# Design review: a minibinder for a Puniceispirillum ribbon-helix-helix protein

The target is a ribbon-helix-helix domain-containing protein from Puniceispirillum.

Target sequence: MIQKRQKRNVRLAHLRTTIVLEPYIWECISDIMQRESIDLDWFCQEIDKRRQFSSLASSMRIVTLFYFRLLAHSYENSMKKQKAGTPILSAPTTARNPVDHLKSDNLRSAFNRFARNEKRV

Starting binder: MSEKEKEKADKELDEVIKEIIKEGEITPEKEKKLISAAKKYGKAQGLPPLSDNLIAKGMAFLMALVGSAKDKEEREELAEDPNLIKALKFPES

All structures and outcomes here are predictions from a structural model, unverified by measurement.

1. The first round enters E77Y/E92D; relative to the starting binder, predicted binding deteriorates sharply. Binder E77 forms a salt bridge with target R5, and binder E92 pairs with target R69 and R113. Tyrosine removes one charge and aspartate shortens the reach of the other. The variant cannot be placed reliably, so the starting design remains the current lead.

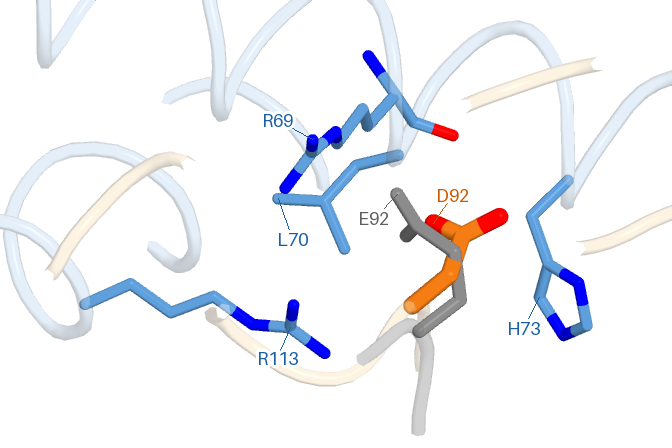
E92D overlaid on the earlier pose near target R69 and R113, with the old side chain gray, the new one orange and target residues blue. The close-ups each come from a single predicted structure, whose polar contacts are dashed; a bond that most other predictions lack is treated as absent in the text.

2. For I85M/P91F, the computed call is weaker binding than the current lead. Both edits lie in binder helix 5. Position 85 makes no lasting target contact either way, and position 91 trades a graze of target R113 for one of R69. The binder's tail even gains contacts with target R113 and H73, so the contacts leave the decline unexplained.

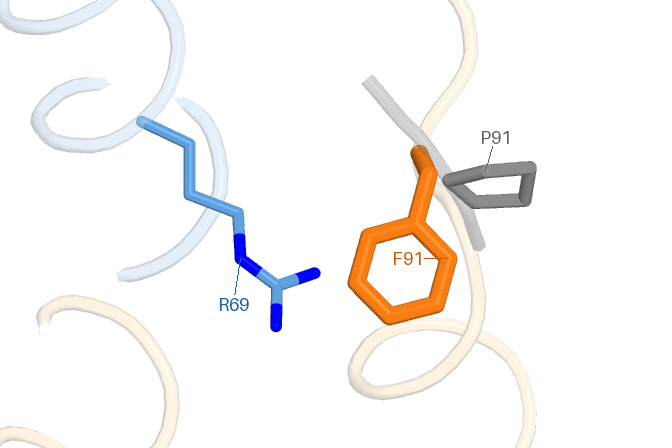
P91F beside target R69.

3. The thing to know about A64S/K86I is that it greatly weakens the predicted interaction. In binder helix 3, serine still rests against target Y24, but brings a polar hydroxyl to an aromatic surface. In helix 5, isoleucine only brushes target N117, which the longer lysine lies against. Either change could be responsible.

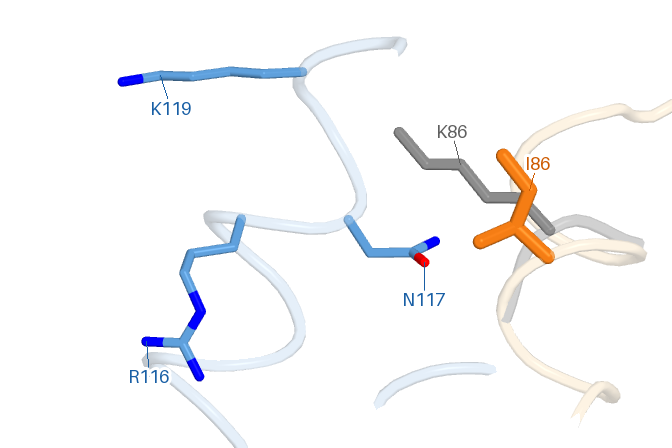
K86I with target R116, N117 and K119.

4. With K70L/L78M in place, the binder is expected to hold the target far less well. Binder loop position 70 leaves target I2 for R5 and E22, putting leucine among charges, while M78 keeps the contact with target R61. Helix 3 loses its contacts from F61 and S68 to target Y24 and from binder L65 to target E22, which may explain the drop.

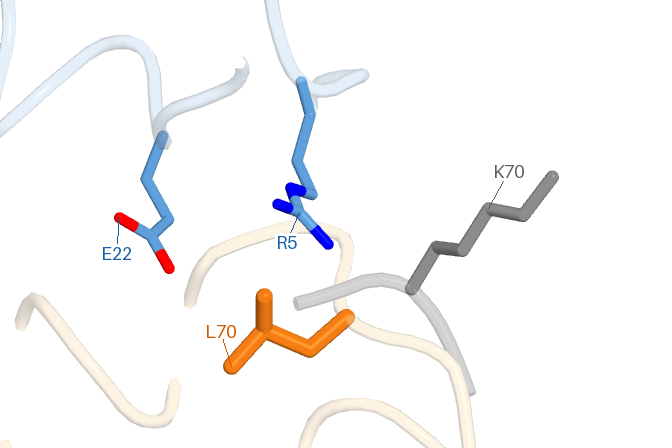
K70L near target R5 and E22, with the old binder overlaid on the new pose.

5. Predicted affinity following S68L/L84G falls steeply against the current lead, and no dependable pose emerges. Binder S68 sits against target E22 and hydrogen-bonds to the backbone of target Y24, which a leucine side chain cannot do. Binder L84 only grazes target I62, but glycine could destabilize helix 5.

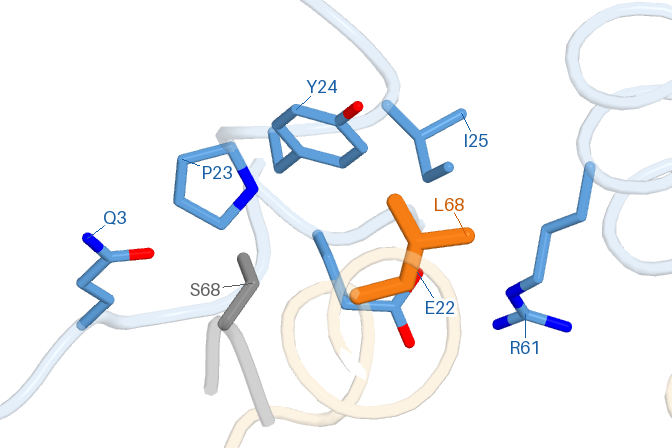
S68L overlaid on the earlier pose near target E22, P23 and Y24.

6. This round enters A64I/F90K; modelled binding deteriorates. The branched I64 meets target Y24 less fully than alanine does, and neighboring binder F61 and L65 lose target I25 and E22, respectively. Binder K90 retains target F66 and the backbone hydrogen bond to R69, but loses R113. Crowding at 64 and a positive charge near target arginines are both plausible costs.

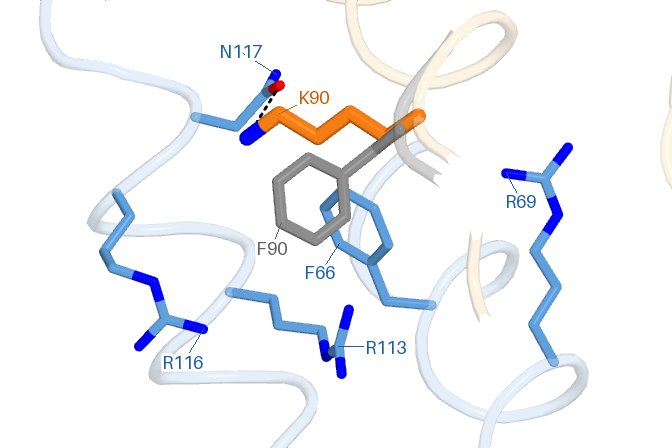
F90K with target F66, R69 and R113.

7. For L65N/E77W, the computed call is much weaker binding, with no trustworthy placement. Binder L65 nestles among target E22, I25 and R61, where asparagine offers less nonpolar surface. Tryptophan in helix 4 cannot reproduce the salt bridge from binder E77 to target R5.

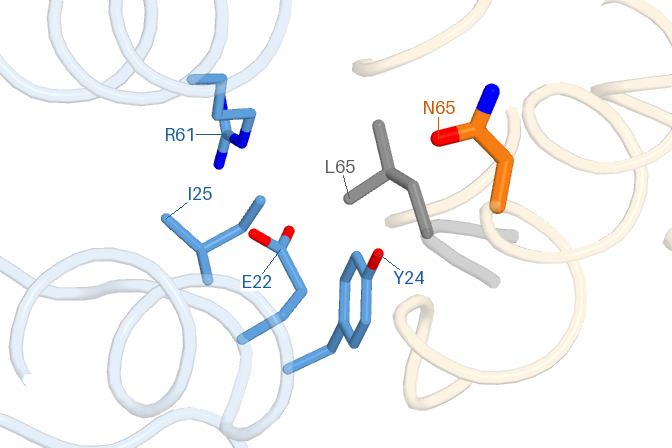
L65N overlaid on the earlier pose among target E22, I25 and R61.

8. The thing to know about L65K/N83L is that it severely weakens the modelled interaction, leaving the pose uncertain. Lysine would bring a charge close to target I25 and R61, although E22 is also nearby. Binder N83 hydrogen-bonds to target S54 and, through its backbone, to N117; leucine has no polar side-chain group to offer.

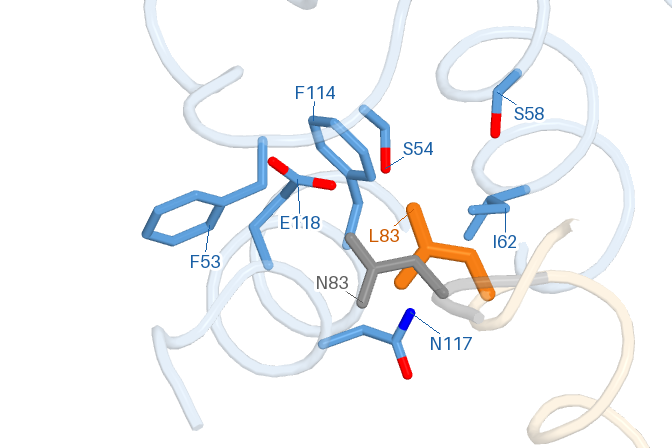
N83L overlaid on the earlier pose near target S54, N117 and E118.

9. With L65M/P91F in place, the binder is predicted to bind better, and this becomes the current lead. Binder M65 keeps only target I25, and F91 has no persistent contact. The gains lie elsewhere, in hydrogen bonds involving backbone atoms: binder E74 to target R5, N83 to K119, and K86 to N117. Flexible, nonpolar methionine may let the helices settle more closely. P91F also appears in round 2, which hints that L65M matters, but neither edit is tested alone.

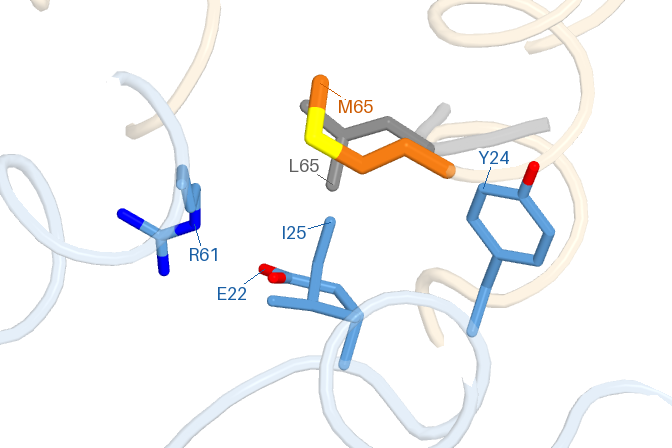
L65M among target E22, Y24, I25 and R61.

10. Expected affinity following E77R/L88H drops far below the current lead's, and the complex cannot be modelled with confidence. Arginine at binder position 77 would repel its former partner, target R5. Binder L88 lies against target L65, a hydrophobic contact that polar histidine probably suits less well.

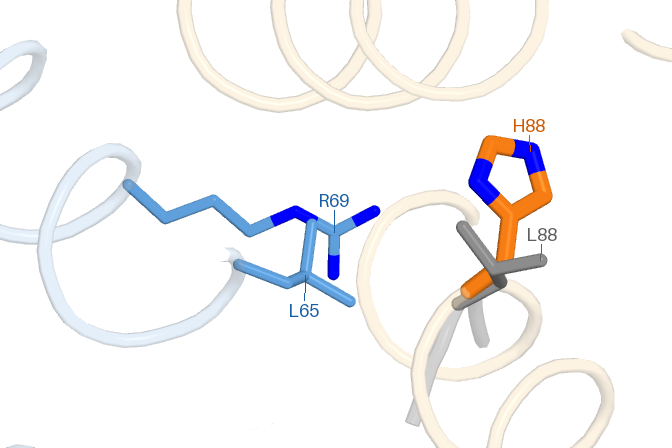
L88H overlaid on the earlier pose beside target L65 and R69.

11. Next comes A69L/E77Q; relative to the current lead, predicted binding deteriorates markedly. Binder loop residue L69 newly reaches target R5, but Q77 loses it, and contacts with target K119 and V121 disappear. Glutamine has nearly glutamate's shape, suggesting that charge matters at 77, though A69L could also contribute.

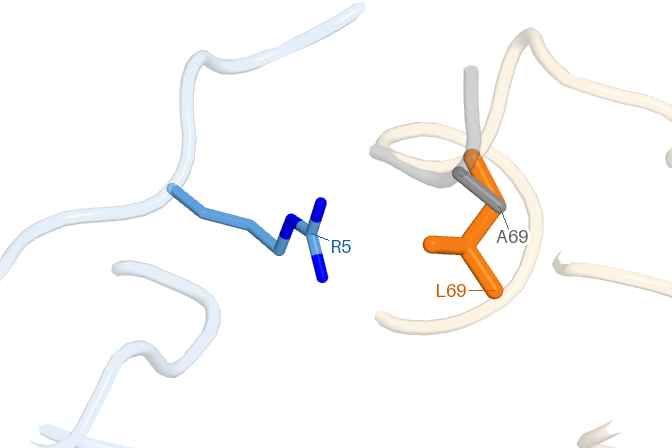
A69L beside target R5, with the old binder overlaid on the new pose.

12. For K70Y/L88F, the computed call is substantially weaker binding. Binder Y70 leaves target I2 and hydrogen-bonds to E22, while F88 keeps its backbone bond to target R69 but loses target L65. The pose shifts, breaking the salt bridges from binder K57 to target E76 and binder E77 to target R5. The bulky rings may fit only by displacing the binder.

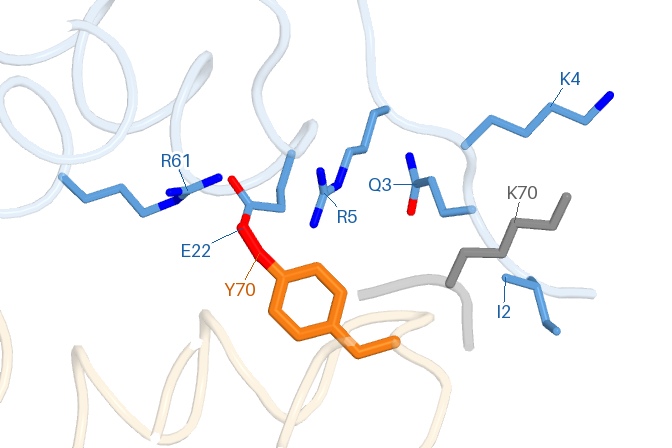
K70Y with target I2, R5 and E22.

13. The thing to know about F61V/E74D is that it weakens the predicted interaction considerably. Binder F61 spans target Y24, I25, T64 and L65, whereas valine reaches only Y24 and L65. Binder D74 forms a salt bridge with target R5 in place of the earlier packing and backbone bond. Binder M65 and K70 also lose target I25 and I2. An underfilled hydrophobic pocket is a likely contributor.

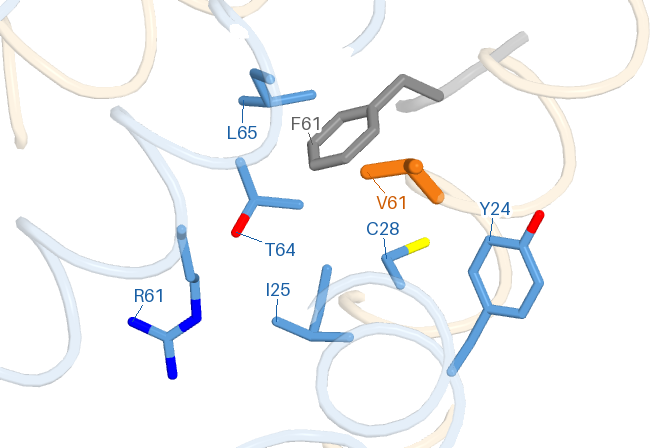
F61V among target Y24, I25, T64 and L65.

14. With D10E/L54V in place, the binder is expected to bind better, so both edits join the current lead. Position 10, in binder helix 1, stays clear of the target. V54, in helix 3, meets target R69, where leucine makes no stable contact. Binder K57 exchanges its salt bridge with target E76 for a hydrogen bond to Y24 and contact with F68, and binder A60 gains target Y24. Contacts from binder K70 to target I2 and from the E74 backbone to target R5 are lost. The shorter valine may seat helix 3 more closely, although D10E cannot be ruled out.

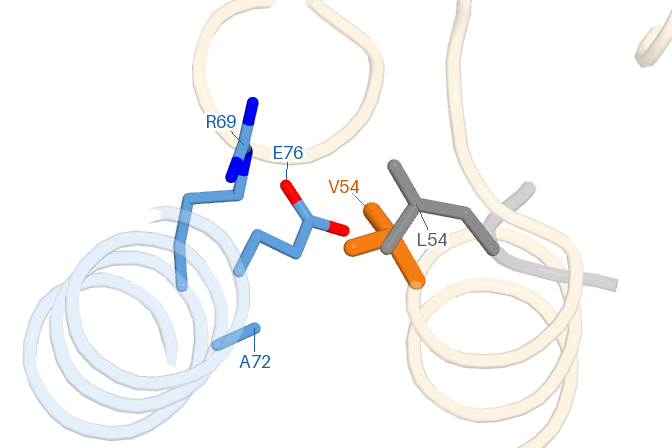
L54V near target R69, A72 and E76, with the old binder overlaid on the new pose.

15. Modelled affinity following F61P/F91M decreases drastically, with no reliable pose. In the current lead, binder F61 also reaches target C28 and F68, and binder F91 now lies against target L65 and R69, with a backbone bond to the latter. Proline removes the pocket-filling ring and probably disrupts helix 3, obscuring any effect of methionine at 91.

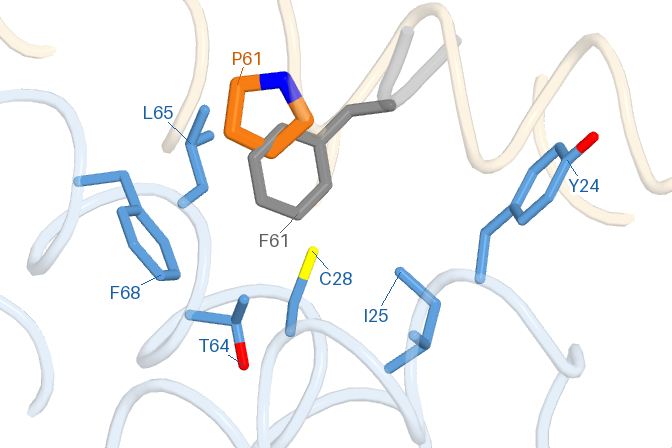
F61P overlaid on the earlier pose among target Y24, I25, C28 and F68.

16. This round enters F61W/F90D; predicted binding deteriorates as the pose shifts. Binder W61 keeps target I25 and L65 and adds R61, but loses Y24, C28, T64 and F68, suggesting that it is too large. Binder D90 gains a salt bridge with target R113, and binder K57 returns to target E76. These and other new polar contacts apparently do not offset the losses, which include the hold of K57 and A60 on target Y24.

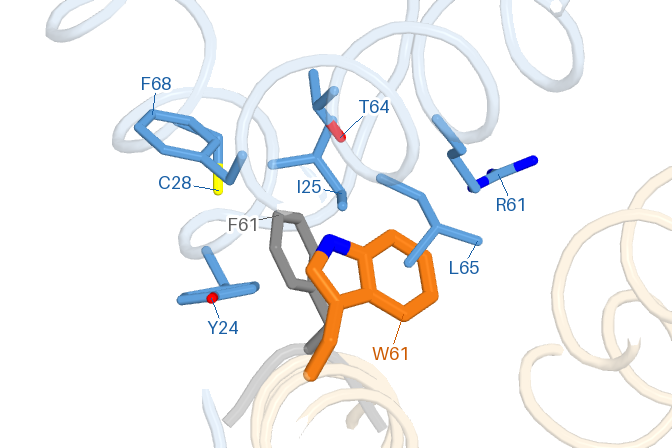
F61W with target Y24, I25, R61 and L65.

17. For G67V/D81H, the computed call is far weaker binding, and the placement is unresolved. Binder G67, late in helix 3, only skims target I2, and valine may crowd that spot or strain the helix. Binder loop residue D81 hydrogen-bonds to target S58, a geometry that histidine may not preserve.

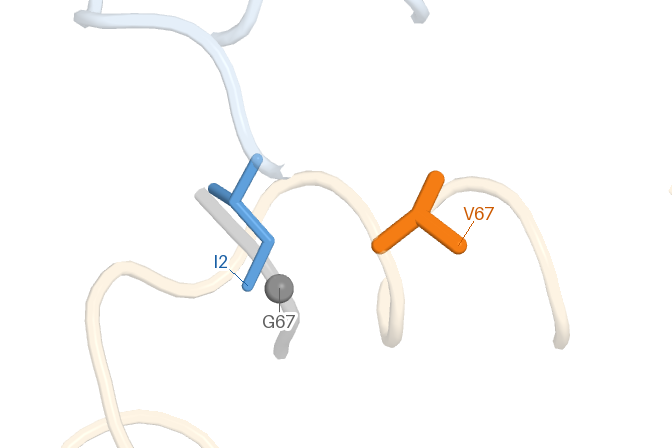
G67V overlaid on the earlier pose beside target I2.

18. The thing to know about E74Y/E77H is that it greatly weakens the expected interaction. Both salt bridges from binder helix 4 to target R5 vanish. Y74 still lies against R5 and hydrogen-bonds to target E22 and R61, but H77 has no lasting partner. The pose shifts, pulling binder K57 and A60 off target Y24. The new hydrogen bonds seem a poor substitute for the charge pairs.

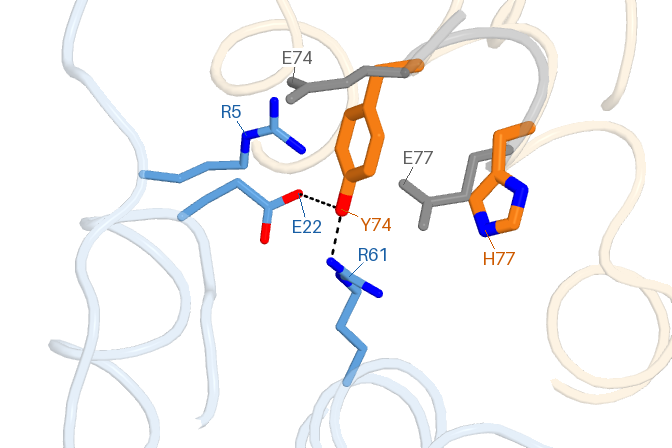
E74Y/E77H with target R5, E22 and R61.

19. With A60D/L84Y in place, the binder is predicted to bind far worse and has no convincing pose. Aspartate would press a charge against target Y24, where binder A60 sits. Binder L84 now contacts target R61 and I62, and tyrosine may overfill that space.

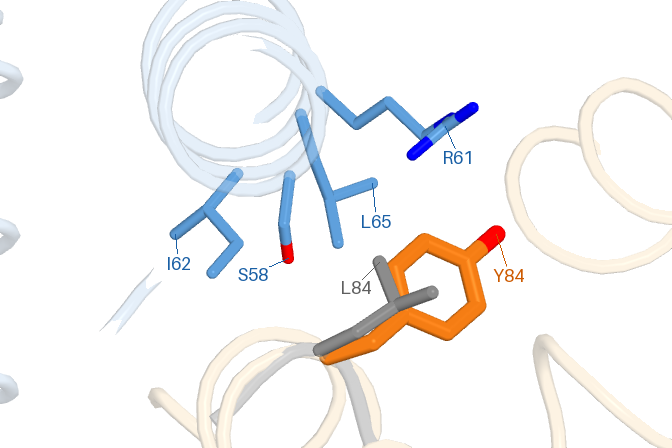
L84Y overlaid on the earlier pose near target S58, R61, I62 and L65.

The best design is the round 14 lead, carrying D10E/L54V/L65M/P91F. It has a confidently modelled interface and is predicted to bind far better than the starting binder.

Final binder: MSEKEKEKAEKELDEVIKEIIKEGEITPEKEKKLISAAKKYGKAQGLPPLSDNVIAKGMAFLMAMVGSAKDKEEREELAEDPNLIKALKFFES

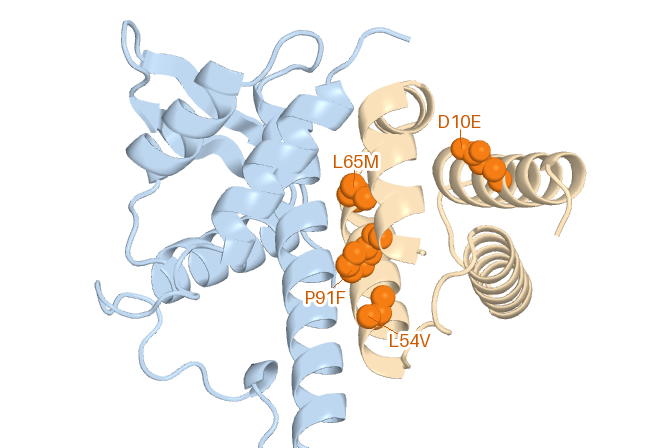
The final complex, with the target pale blue, the binder pale orange and side chains that differ from the start as orange spheres.

Because every round pairs two edits, preferences at single positions are inferences. The predictions favor a close, mostly nonpolar fit along binder helix 3. F61 fills the pocket formed by target Y24, I25, C28, T64, L65 and F68, while small A60 and A64 flank target Y24 and K57 hydrogen-bonds to it. Compact V54 meets target R69, and flexible M65 ends up against target E22 and R61.

On binder helix 5, they favor L84, A87 and L88 over target I62, L65 and F66, with aromatic F90 and F91 against target R69. Around these surfaces, they favor acidic E74 and E77 facing target R5, and short hydrogen-bonding side chains at binder S68, D81 and N83, the last two serving target S58 and S54.

The predictions argue against resizing binder F61, placing polar groups at 60, 64, 65 or 88, and adding bulk at 67 to 70, 84 or 88. They also argue against removing the charge at 77: every variant that does so is predicted to bind far worse.